# Shaping a nanobody against DWA2

The nanobody covered a surface of strands and loops on DWA2, a WD repeat protein from Arabidopsis thaliana, where aromatic side chains lay among acidic and basic ones. All structures and changes in binding described here were computed, and none was measured.

Target sequence: MQGGSSGIGYGLKYQARCISDVKADRDHTSFLTGTLSLKEENEVHLLRLSSGGSELLCEGLFSHPNEIWDLASSPFDQRIFSTVFSTGDSYGAAIWQIPEPYGQSNSSTLECVASLDAHVGKINCVLWCPSGNSDKLISMDEQNLVFWSLDSSKKSAEVLSKESAGMRHSLSGGAWNPHDVNSVAATSESSIQFWDLRTMKKNNSIERAHVRNVDYNLKREHILVSADDESGIHLWDLRKTKFPVQELPGHTHWTWAVRCNPEYEELILSVGTDSAVNLWFASASSEHKTSESPVEASRQRVNPLLNSYTDYEDSVYGLAWSSREPWIFASLSYDGRVVIESVKPFLPRR

Starting nanobody: QLQLVESGGGLVQAGGSLRLSCTASGRTYAMGWFRQGPGKEREFVASITASGGSTYYADSVKGRFTISRDNAKNTLYLQMNSLKSEDTAVYYCAAEGWSYGLDSWGKGTRVTVSS

A model of the two together, with the target as the first chain:
């Protein structure tokens, strides 16, 4: 399906900040999203793109008692997902199970599989191990990382290890390296930190202020993309992190999130508080050469912006590619509007 | 640590206007105003997105209060018009800091609306 300028819309009735691809749904292109209403009870919506790609259908509607600030679907079980949520003066995190039958419920009660209660501070995110053993996850508060083993059948989560990230107050997120399940990137106000889960030690960092979000390239094993508040989007070759290998302008206000395409290695999406989604074409060939000539240097000056999606009324905070249909993405703006777009017009044609 | 300092509170007669300000010591994202009246819990008043593109209001103040921000000055404003005695409260500025949620709060500024 080729999208128009406005794409396919779906409206949550309340403010929202988070959306996740349901990677484990092998039958449909699906997303999970949740609300953060300050005045009302909150909801989790399971959304499915119709087979013709013409509309986004709600296949599940579940009560959630708290404001949902982050949500992540398990990459291995379509019924399992995490939320980070408000508990009044603090934040918690839990693992939930969608009741059977999957995709046919509309108001069933979610089952809490586990509470991630090894934190003293406010939990900011939960990361699922992207490959290998399906029962591993990381949770982060402002100062600590906790590594968990989840047993869905026993409905329990066991702390494997816990370590302090230092005196930094603002660990805010990260990404699990899909090419090395022992490696996690954690973002903070002053740096990107790289952690080895076997030792629970930092083994490298990139010093850069106000990095909001990072994502690993799924096709180029040494390439990480970062978004920061000051200078936009940077591509890093993790073998030589002194300088980025490419810089992209980002947004006219804060770049909130970046996402590498799971199939098309040069495609990067970003969303921002300027109410835009930007599609970038970025070279990821740093391992093959360095620029040693004027021709190669001038080639890097080409404007990499392929398209800008601007039909939003609020800051765009949520962003997810579909792993099943990698030319499809979902965006989520703060007013609760989910938009599905196709990037097929920007792919090579036969 | 992000510091938030409110100002502009005071005594005003019903039907009057006040403008509250809140200056932040650093970068902020979403921001908002909350208030706590005598013997009541803290309640939401208004919020604004990081860019200033969208605003949200409690039903009790909609049409009377206007939230705005000047990101170059790291300052949030609340223009309060047609004030009523029930608007009497300590008004708090809150901001989403680096971590998720409204985790930074000012000490408040008192607004008293006399009849």
């Amino acid at each position: 399906m080729q999208g128009g300028s406005s794409g396919i819309g779906y409206g949550l009735k309340y403010q929202a900040r988070c959306i996740s691809d349901v990677k484990a749904d092998r039958d449909h292109t699906s997303f999970l999203t949740g609300t953060l209403s300050l005045k009302e009870e909150n909801e989790v919506h399971l959304l499915r793109l119709s087979s013709g790609g013409s509309e986004l259908l709600c296949e599940g509607l579940f009560s959630h008692p708290n404001e949902i600030w982050d949500l992540a679907s398990s990459p291995f079980d379509q019924r399992i997902f995490s939320t980070v949520f408000s508990t009044g003066d603090s934040y918690g995190a839990a693992i939930w199970q969608i009741p059977e039958p999957y995709g046919q419920s509309n108001s069933s009660t979610l089952e809490c599989v586990a509470s991630l209660d090894a934190h003293v501070g406010k939990i900011n995110c939960v990361l699922w191990c992207p490959s290998g053993n399906s029962d591993k996850l990381i949770s982060m508060d402002e100062q600590n990382l906790v590594f968990w083993s989840l047993d869905s059948s026993k409905k329990s989560a066991e702390v494997l290890s816990k370590e302090s990230a230092g005196m930094r107050h603002s660990l805010s997120g990260g990404a699990w390296n899909p090419h090395d399940v022992n490696s996690v990137a954690a973002t903070s106000e002053s740096s990107i930190q790289f952690w080895d889960l076997r030792t629970m030690k930092k083994n490298n960092s990139i010093e850069r202020a106000h990095v909001r979000n990072v994502d690993y390239n799924l096709k180029r094993e040494h390439i990480l993309v970062s978004a920061d508040d000051e200078s936009g989007i940077h591509l890093w070759d993790l073998r030589k992190t002194k300088f980025p290998v490419q810089e992209l302008p980002g947004h006219t206000h804060w770049t909130w999130a970046v996402r590498c395409n799971p199939e098309y290695e040069e495609l990067i999406l970003s969303v921002g508080t300027d109410s835009a989604v930007n599609l970038w074409f970025a070279s990821a060939s740093s391992e093959h050469k360095t620029s040693e000539s004027p021709v190669e240097a001038s080639r890097q000056r080409v404007n990499p912006l392929l398209n800008s999606y601007t039909d939003y009324e609020d800051s765009v905070y949520g962003l997810a590619w579909s792993s099943r249909e990698p030319w499809i993405f979902a965006s989520l703006s703060y007013d609760g509007r989910v938009v599905i777009e196709s990037v097929k017009p920007f792919l090579p044609r036969r | 640590q992000l510091q938030l300092v409110e100002s502009g509170g005071g005594l005003v007669q019903a039907g009057g206007s006040l403008r509250l300000s809140c200056t932040a010591s650093g970068r902020t994202y979403a921001m908002g105003w909350f208030r706590q009246g005598p013997g009541k819990e803290r309640e939401f008043v208004a919020s604004i997105t990081a860019s200033g593109g969208s605003t949200y209001y409690a039903d009790s103040v909609k049409g009377r209060f206007t939230i705005s921000r000047d990101n170059a000055k790291n300052t949030l404003y609340l223009q309060m018009n047609s004030l009523k005695s029930e608007d009497t409260a300590v008004y708090y500025c809150a901001a989403e800091g680096w971590s998720y949620g409204l985790d930074s709060w000012g000490k408040g500024t008192r607004v008293t609306v006399s009849s």

Residues were numbered sequentially along each chain, not by an antibody scheme. Every swap was made in the binder, on the running best.

## 1. Positions 30 and 50

The starting design, which could not be placed reliably on the target, received A to E at position 30 and A to G at position 50. The variant came out far ahead in the prediction and became the running best. E30 formed a salt bridge with target R17, hydrogen-bonded to target Y317 and lay against target Y334, while G50 grazed target H253 and W254. The glutamate plausibly anchored the binder, although neither swap was tested alone.

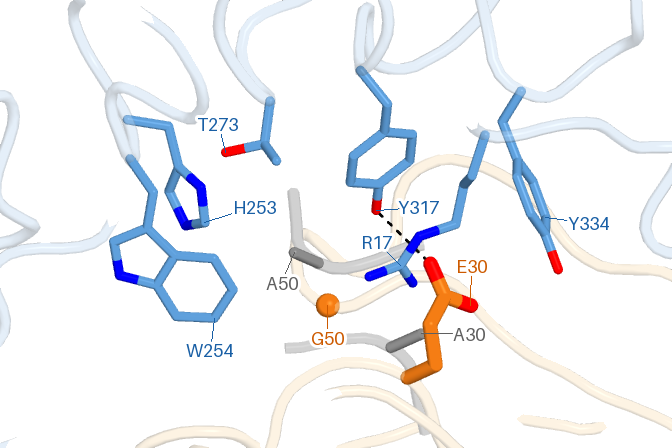
A to G at position 50 and A to E at position 30, with old side chains gray, new ones orange, and target residues including R17, W254 and Y317 blue. Each close-up shows one of several predicted models, with close polar atoms joined by dashes; only those that persist from model to model count as bonds in the text.

## 2. Positions 30 and 56

E to Q at position 30 neutralized the partner of target R17, and Y to H at position 56 replaced a tyrosine that contacted target Q15, D314 and Y334. The prediction put the pair far behind. No dependable pose remained, so lost charge and lost aromatic packing were both possible causes.

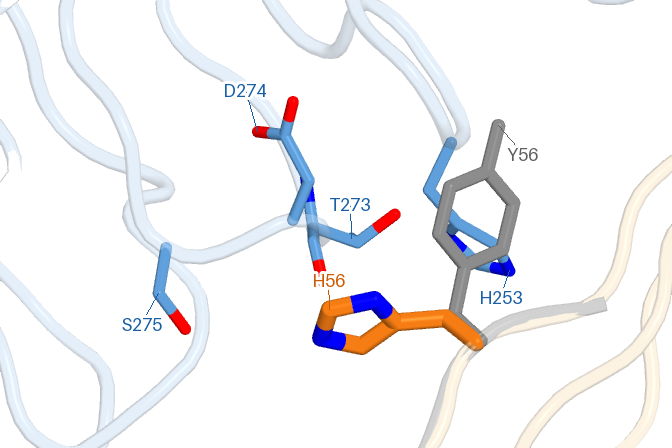
Y to H at position 56, with the old binder laid onto the new pose near target H253, T273, D274 and S275.

## 3. Positions 49 and 102

T to S at position 49 accompanied L to Y at position 102. The threonine had rested on target Y334, and the leucine on target L38 and W69, with a backbone hydrogen bond to target Y91. This variant fell far behind in the prediction and could not be placed with confidence. Tyrosine may have been too bulky for the leucine's hydrophobic niche, but its effect was not isolated.

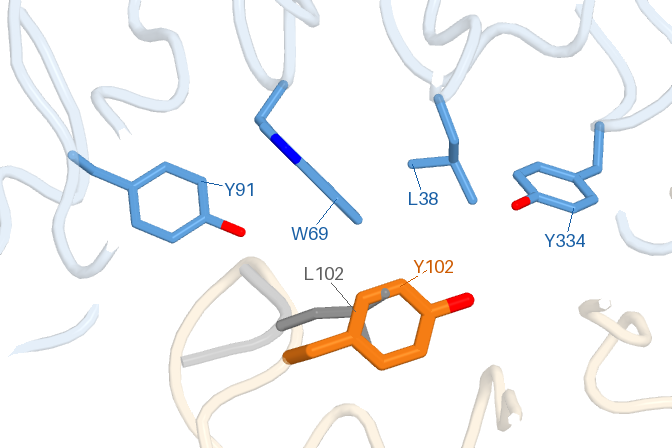
L to Y at position 102, with target L38, W69 and Y91.

## 4. Positions 49, 50 and 95

T to S at position 49, beside target Y334, was combined with G to P at position 50, near target H253 and W254, and A to R at position 95, which had no lasting contact. The combination came out behind in the prediction. P50 settled against target W254 and T273, S49 brushed target D314 and S315, and R95 found no partner. Binder R27 gained a hydrogen bond to target H210, but the E30 salt bridge and packing against target L38 and K39 disappeared. Any harm from R95 was presumably indirect.

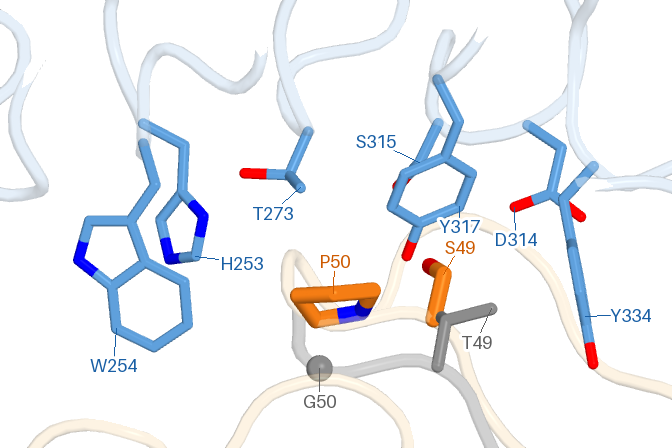
G to P at position 50 and T to S at position 49, with target W254, T273, D314 and S315.

## 5. Positions 49, 50 and 54

T to S at position 49 and G to P at position 50 were repeated with S to T at position 54, where serine had hydrogen-bonded to target D314. Far ahead in the prediction, this variant became the running best. S49 and P50 sat as in variant 4, while T54 lay against target D314 and hydrogen-bonded to the backbone of target E313. Binder E30 lost its salt bridge and approached the like-charged target D314, and binder F44 left target L38 and K39. Proline may have stiffened the loop while adding packing, and the contrast with variant 4 suggested that R95 had hurt, T54 had helped, or both.

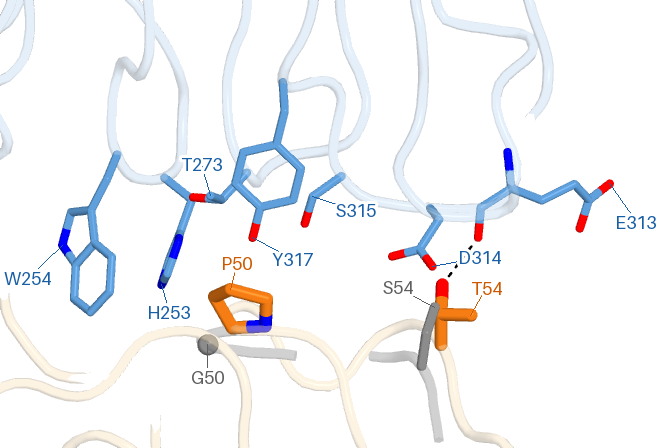
G to P at position 50 and S to T at position 54, with target W254, T273, E313 and D314.

## 6. Positions 30 and 99

E to M at position 30 and S to Y at position 99 replaced the hydrogen-bond partners of target Y317 and E142, respectively. The result was far behind in the prediction. M30 kept only the packing against target Y334. Y99 spread over target N124, E142, S170 and S172, hydrogen-bonding to S170, while binder R27 and Y29 lost packing against target D229. The added contacts apparently could not replace the original polar ones.

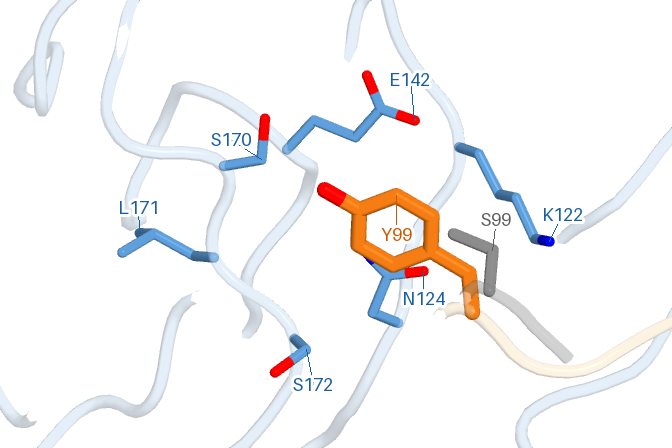
S to Y at position 99, with target N124, E142, S170 and S172.

## 7. Positions 32, 54 and 104

G to A at position 32 and S to Y at position 104 changed residues without steady target contacts, while T to S at position 54 changed one touching target E313 and D314. The prediction placed this variant behind. S54 preserved those contacts, and A32 and Y104 made none. Binder R27 and Y29 again lost packing against target D229, but contacts at the swapped positions did not explain the result.

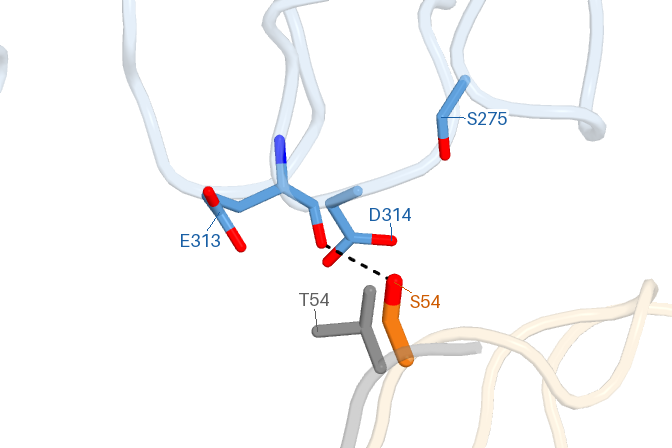
T to S at position 54, with target S275, E313 and D314.

## 8. Positions 54 and 99

T to S at position 54, beside target E313 and D314, was paired with S to T at position 99, the partner of target E142. The pair came out level in the prediction and was not kept. Both hydrogen bonds survived, and T99 added packing against target N124 and E142, suggesting that either small hydroxyl residue suited these sites.

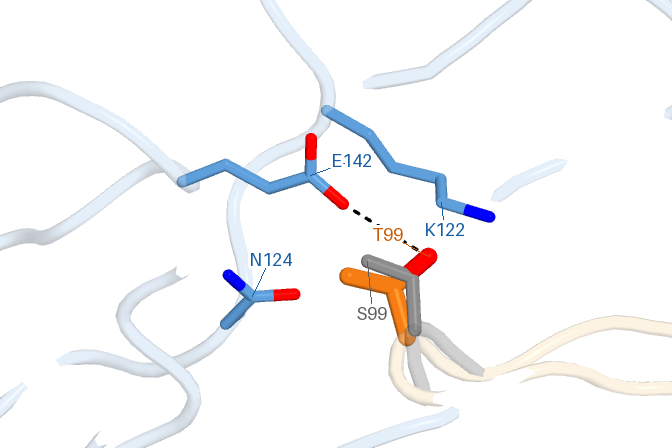
S to T at position 99, with target K122, N124 and E142.

## 9. Positions 47 and 49

S to R at position 47 replaced a serine with no stable contact, and S to N at position 49 replaced one that only skimmed target D314 and S315. This variant moved ahead in the prediction and became the running best. R47 formed a salt bridge with target D314 and leaned on target Y334, while N49 hydrogen-bonded to target S315 and the backbone of target T273. The longer side chains probably bridged gaps that serine could not, and R47 may have eased repulsion between binder E30 and target D314.

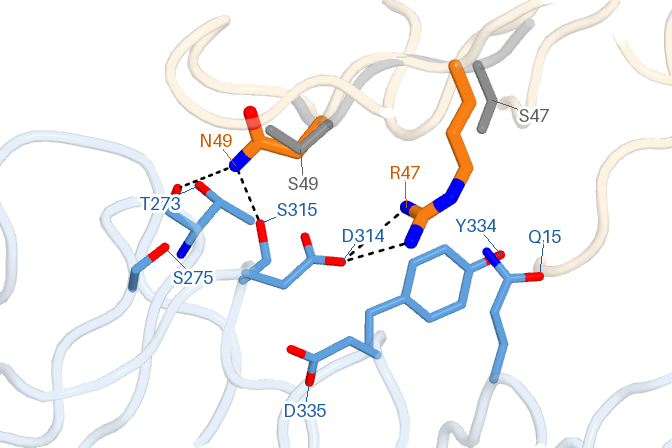
S to N at position 49 and S to R at position 47, with target T273, D314, S315 and Y334.

## 10. Positions 54 and 104

T to S at position 54, against target E313 and D314, returned with S to Y at position 104, which lacked a target partner. Predicted binding was about unchanged, and the running best stood. S54 kept the threonine's contacts and Y104 made none. This pointed to A32 as the liability in variant 7, although the background differed.

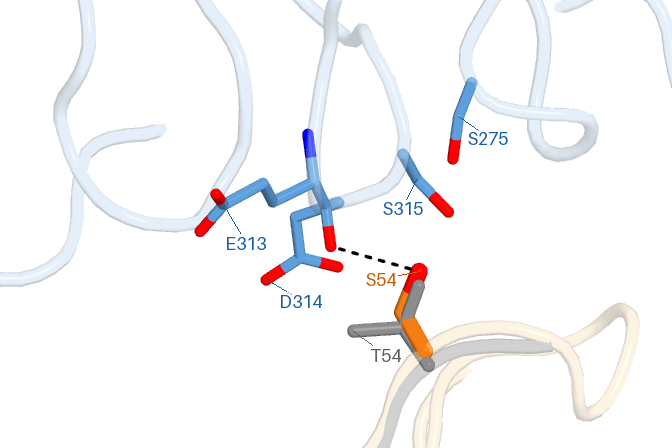
T to S at position 54, with target E313, D314 and S315.

## 11. Positions 47 and 54

R to S at position 47 replaced the arginine touching target D314 and Y334, alongside T to S at position 54, beside target E313. The variant slipped slightly behind in the prediction. S47 reached nothing, S54 held the existing contacts, and binder N49 traded its hydrogen bond to target T273 for one to target D314. Since S54 had been tolerated, losing the arginine was the likelier cause.

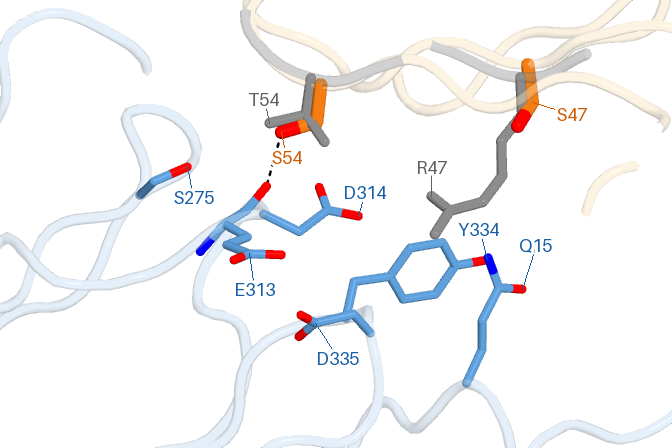
T to S at position 54 and R to S at position 47, with target E313, D314 and Y334.

## 12. Positions 47, 49 and 54

R to A at position 47 and T to S at position 54 altered two partners of target D314, while N to S at position 49 altered the partner of target T273 and S315. Together they came out behind in the prediction. S54 maintained its contacts, but A47 made none and S49 lacked the asparagine's hydrogen bonds. The clearer deficit than in variant 11 suggested that N49 mattered, though position 47 also differed.

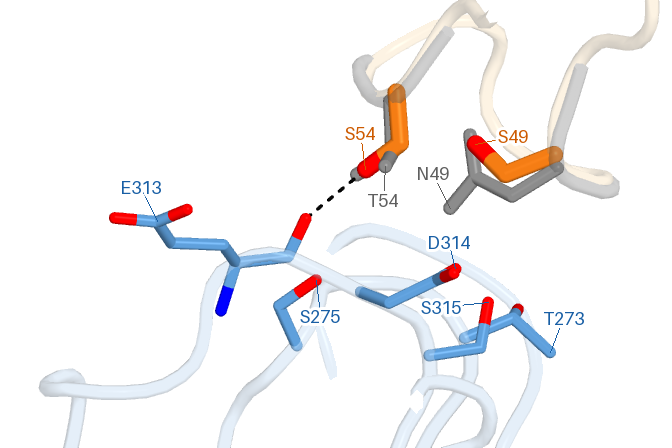
T to S at position 54 and N to S at position 49, with target T273, E313 and S315.

## 13. Positions 47, 54 and 104

R to S at position 47 and T to N at position 54, both at contacts with target D314, joined S to Y at position 104, outside the interface. In the prediction, this variant trailed the running best. N54 added a hydrogen bond to target S275, but S47 and Y104 had no partners, and binder N49 lost its bond to target T273. The new bond apparently did not offset the losses.

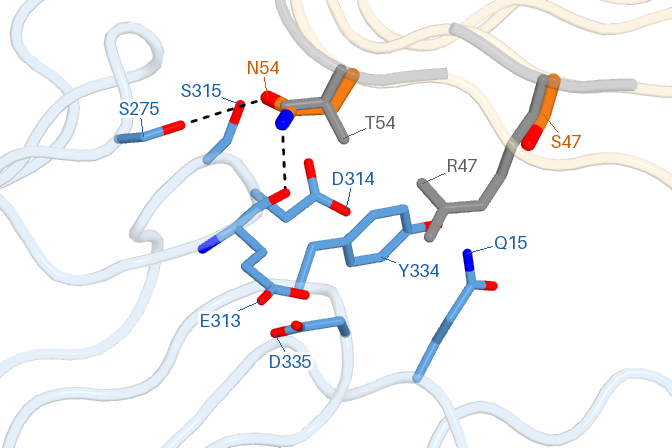
T to N at position 54 and R to S at position 47, with target S275, E313, D314 and Y334.

## 14. Position 100

Y to V at position 100 replaced a tyrosine nestled among target W69, V84, K122, I123 and N124. The swap came out about even in the prediction and was not carried forward. V100 touched target W69 and W256 and retained the backbone hydrogen bond to target K122. Gains elsewhere, including a hydrogen bond from binder Y56 to target D335, may have compensated for the missing ring.

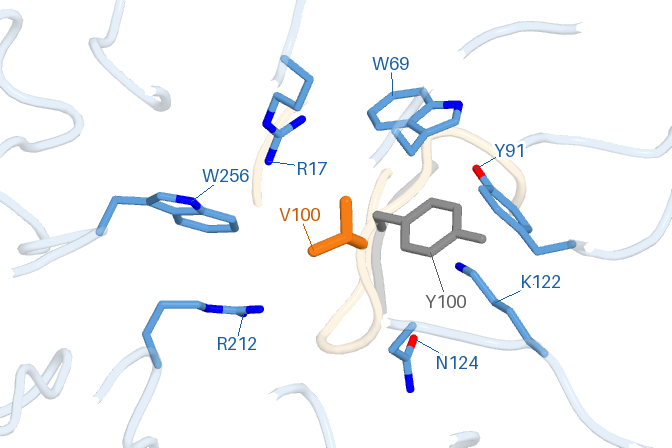
Y to V at position 100, with target W69, K122, N124 and W256.

## The resulting design

Variant 9 was the overall best, far ahead of the start in the prediction and with a confidently modelled interface. It carried the new residues E30, R47, N49, P50 and T54.

Final nanobody: QLQLVESGGGLVQAGGSLRLSCTASGRTYEMGWFRQGPGKEREFVARINPSGGTTYYADSVKGRFTISRDNAKNTLYLQMNSLKSEDTAVYYCAAEGWSYGLDSWGKGTRVTVSS

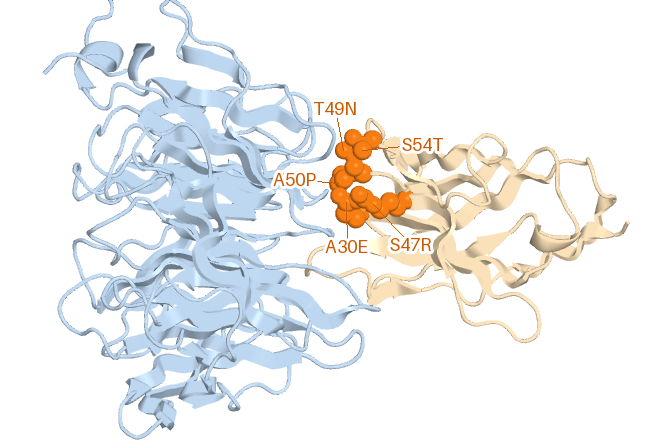
The final complex, with the target pale blue, the binder pale orange and side chains that differ from the start as orange spheres.

Unchanged binder residues supplied much of the modelled interface. R27 formed salt bridges with target D229 and E230, E96 with target R17, and D103 with target K122. Binder Y29 lay against target W254 and W256, and binder W98 against a patch including target H210 and R212. None of these was varied.

At the tested binder positions, the predictions favored glutamate at 30 to hydrogen-bond with target Y317, arginine at 47 to pair with target D314, asparagine at 49 to reach target T273 and S315, and proline at 50 against target W254. They accepted serine or threonine at 54 and 99, and tyrosine or valine at 100. Although the evidence came from combined swaps, they favored keeping Y56 and L102, and avoiding both a neutral residue at 30 and substantially more bulk at 95 or 99, or even alanine in place of glycine at 32.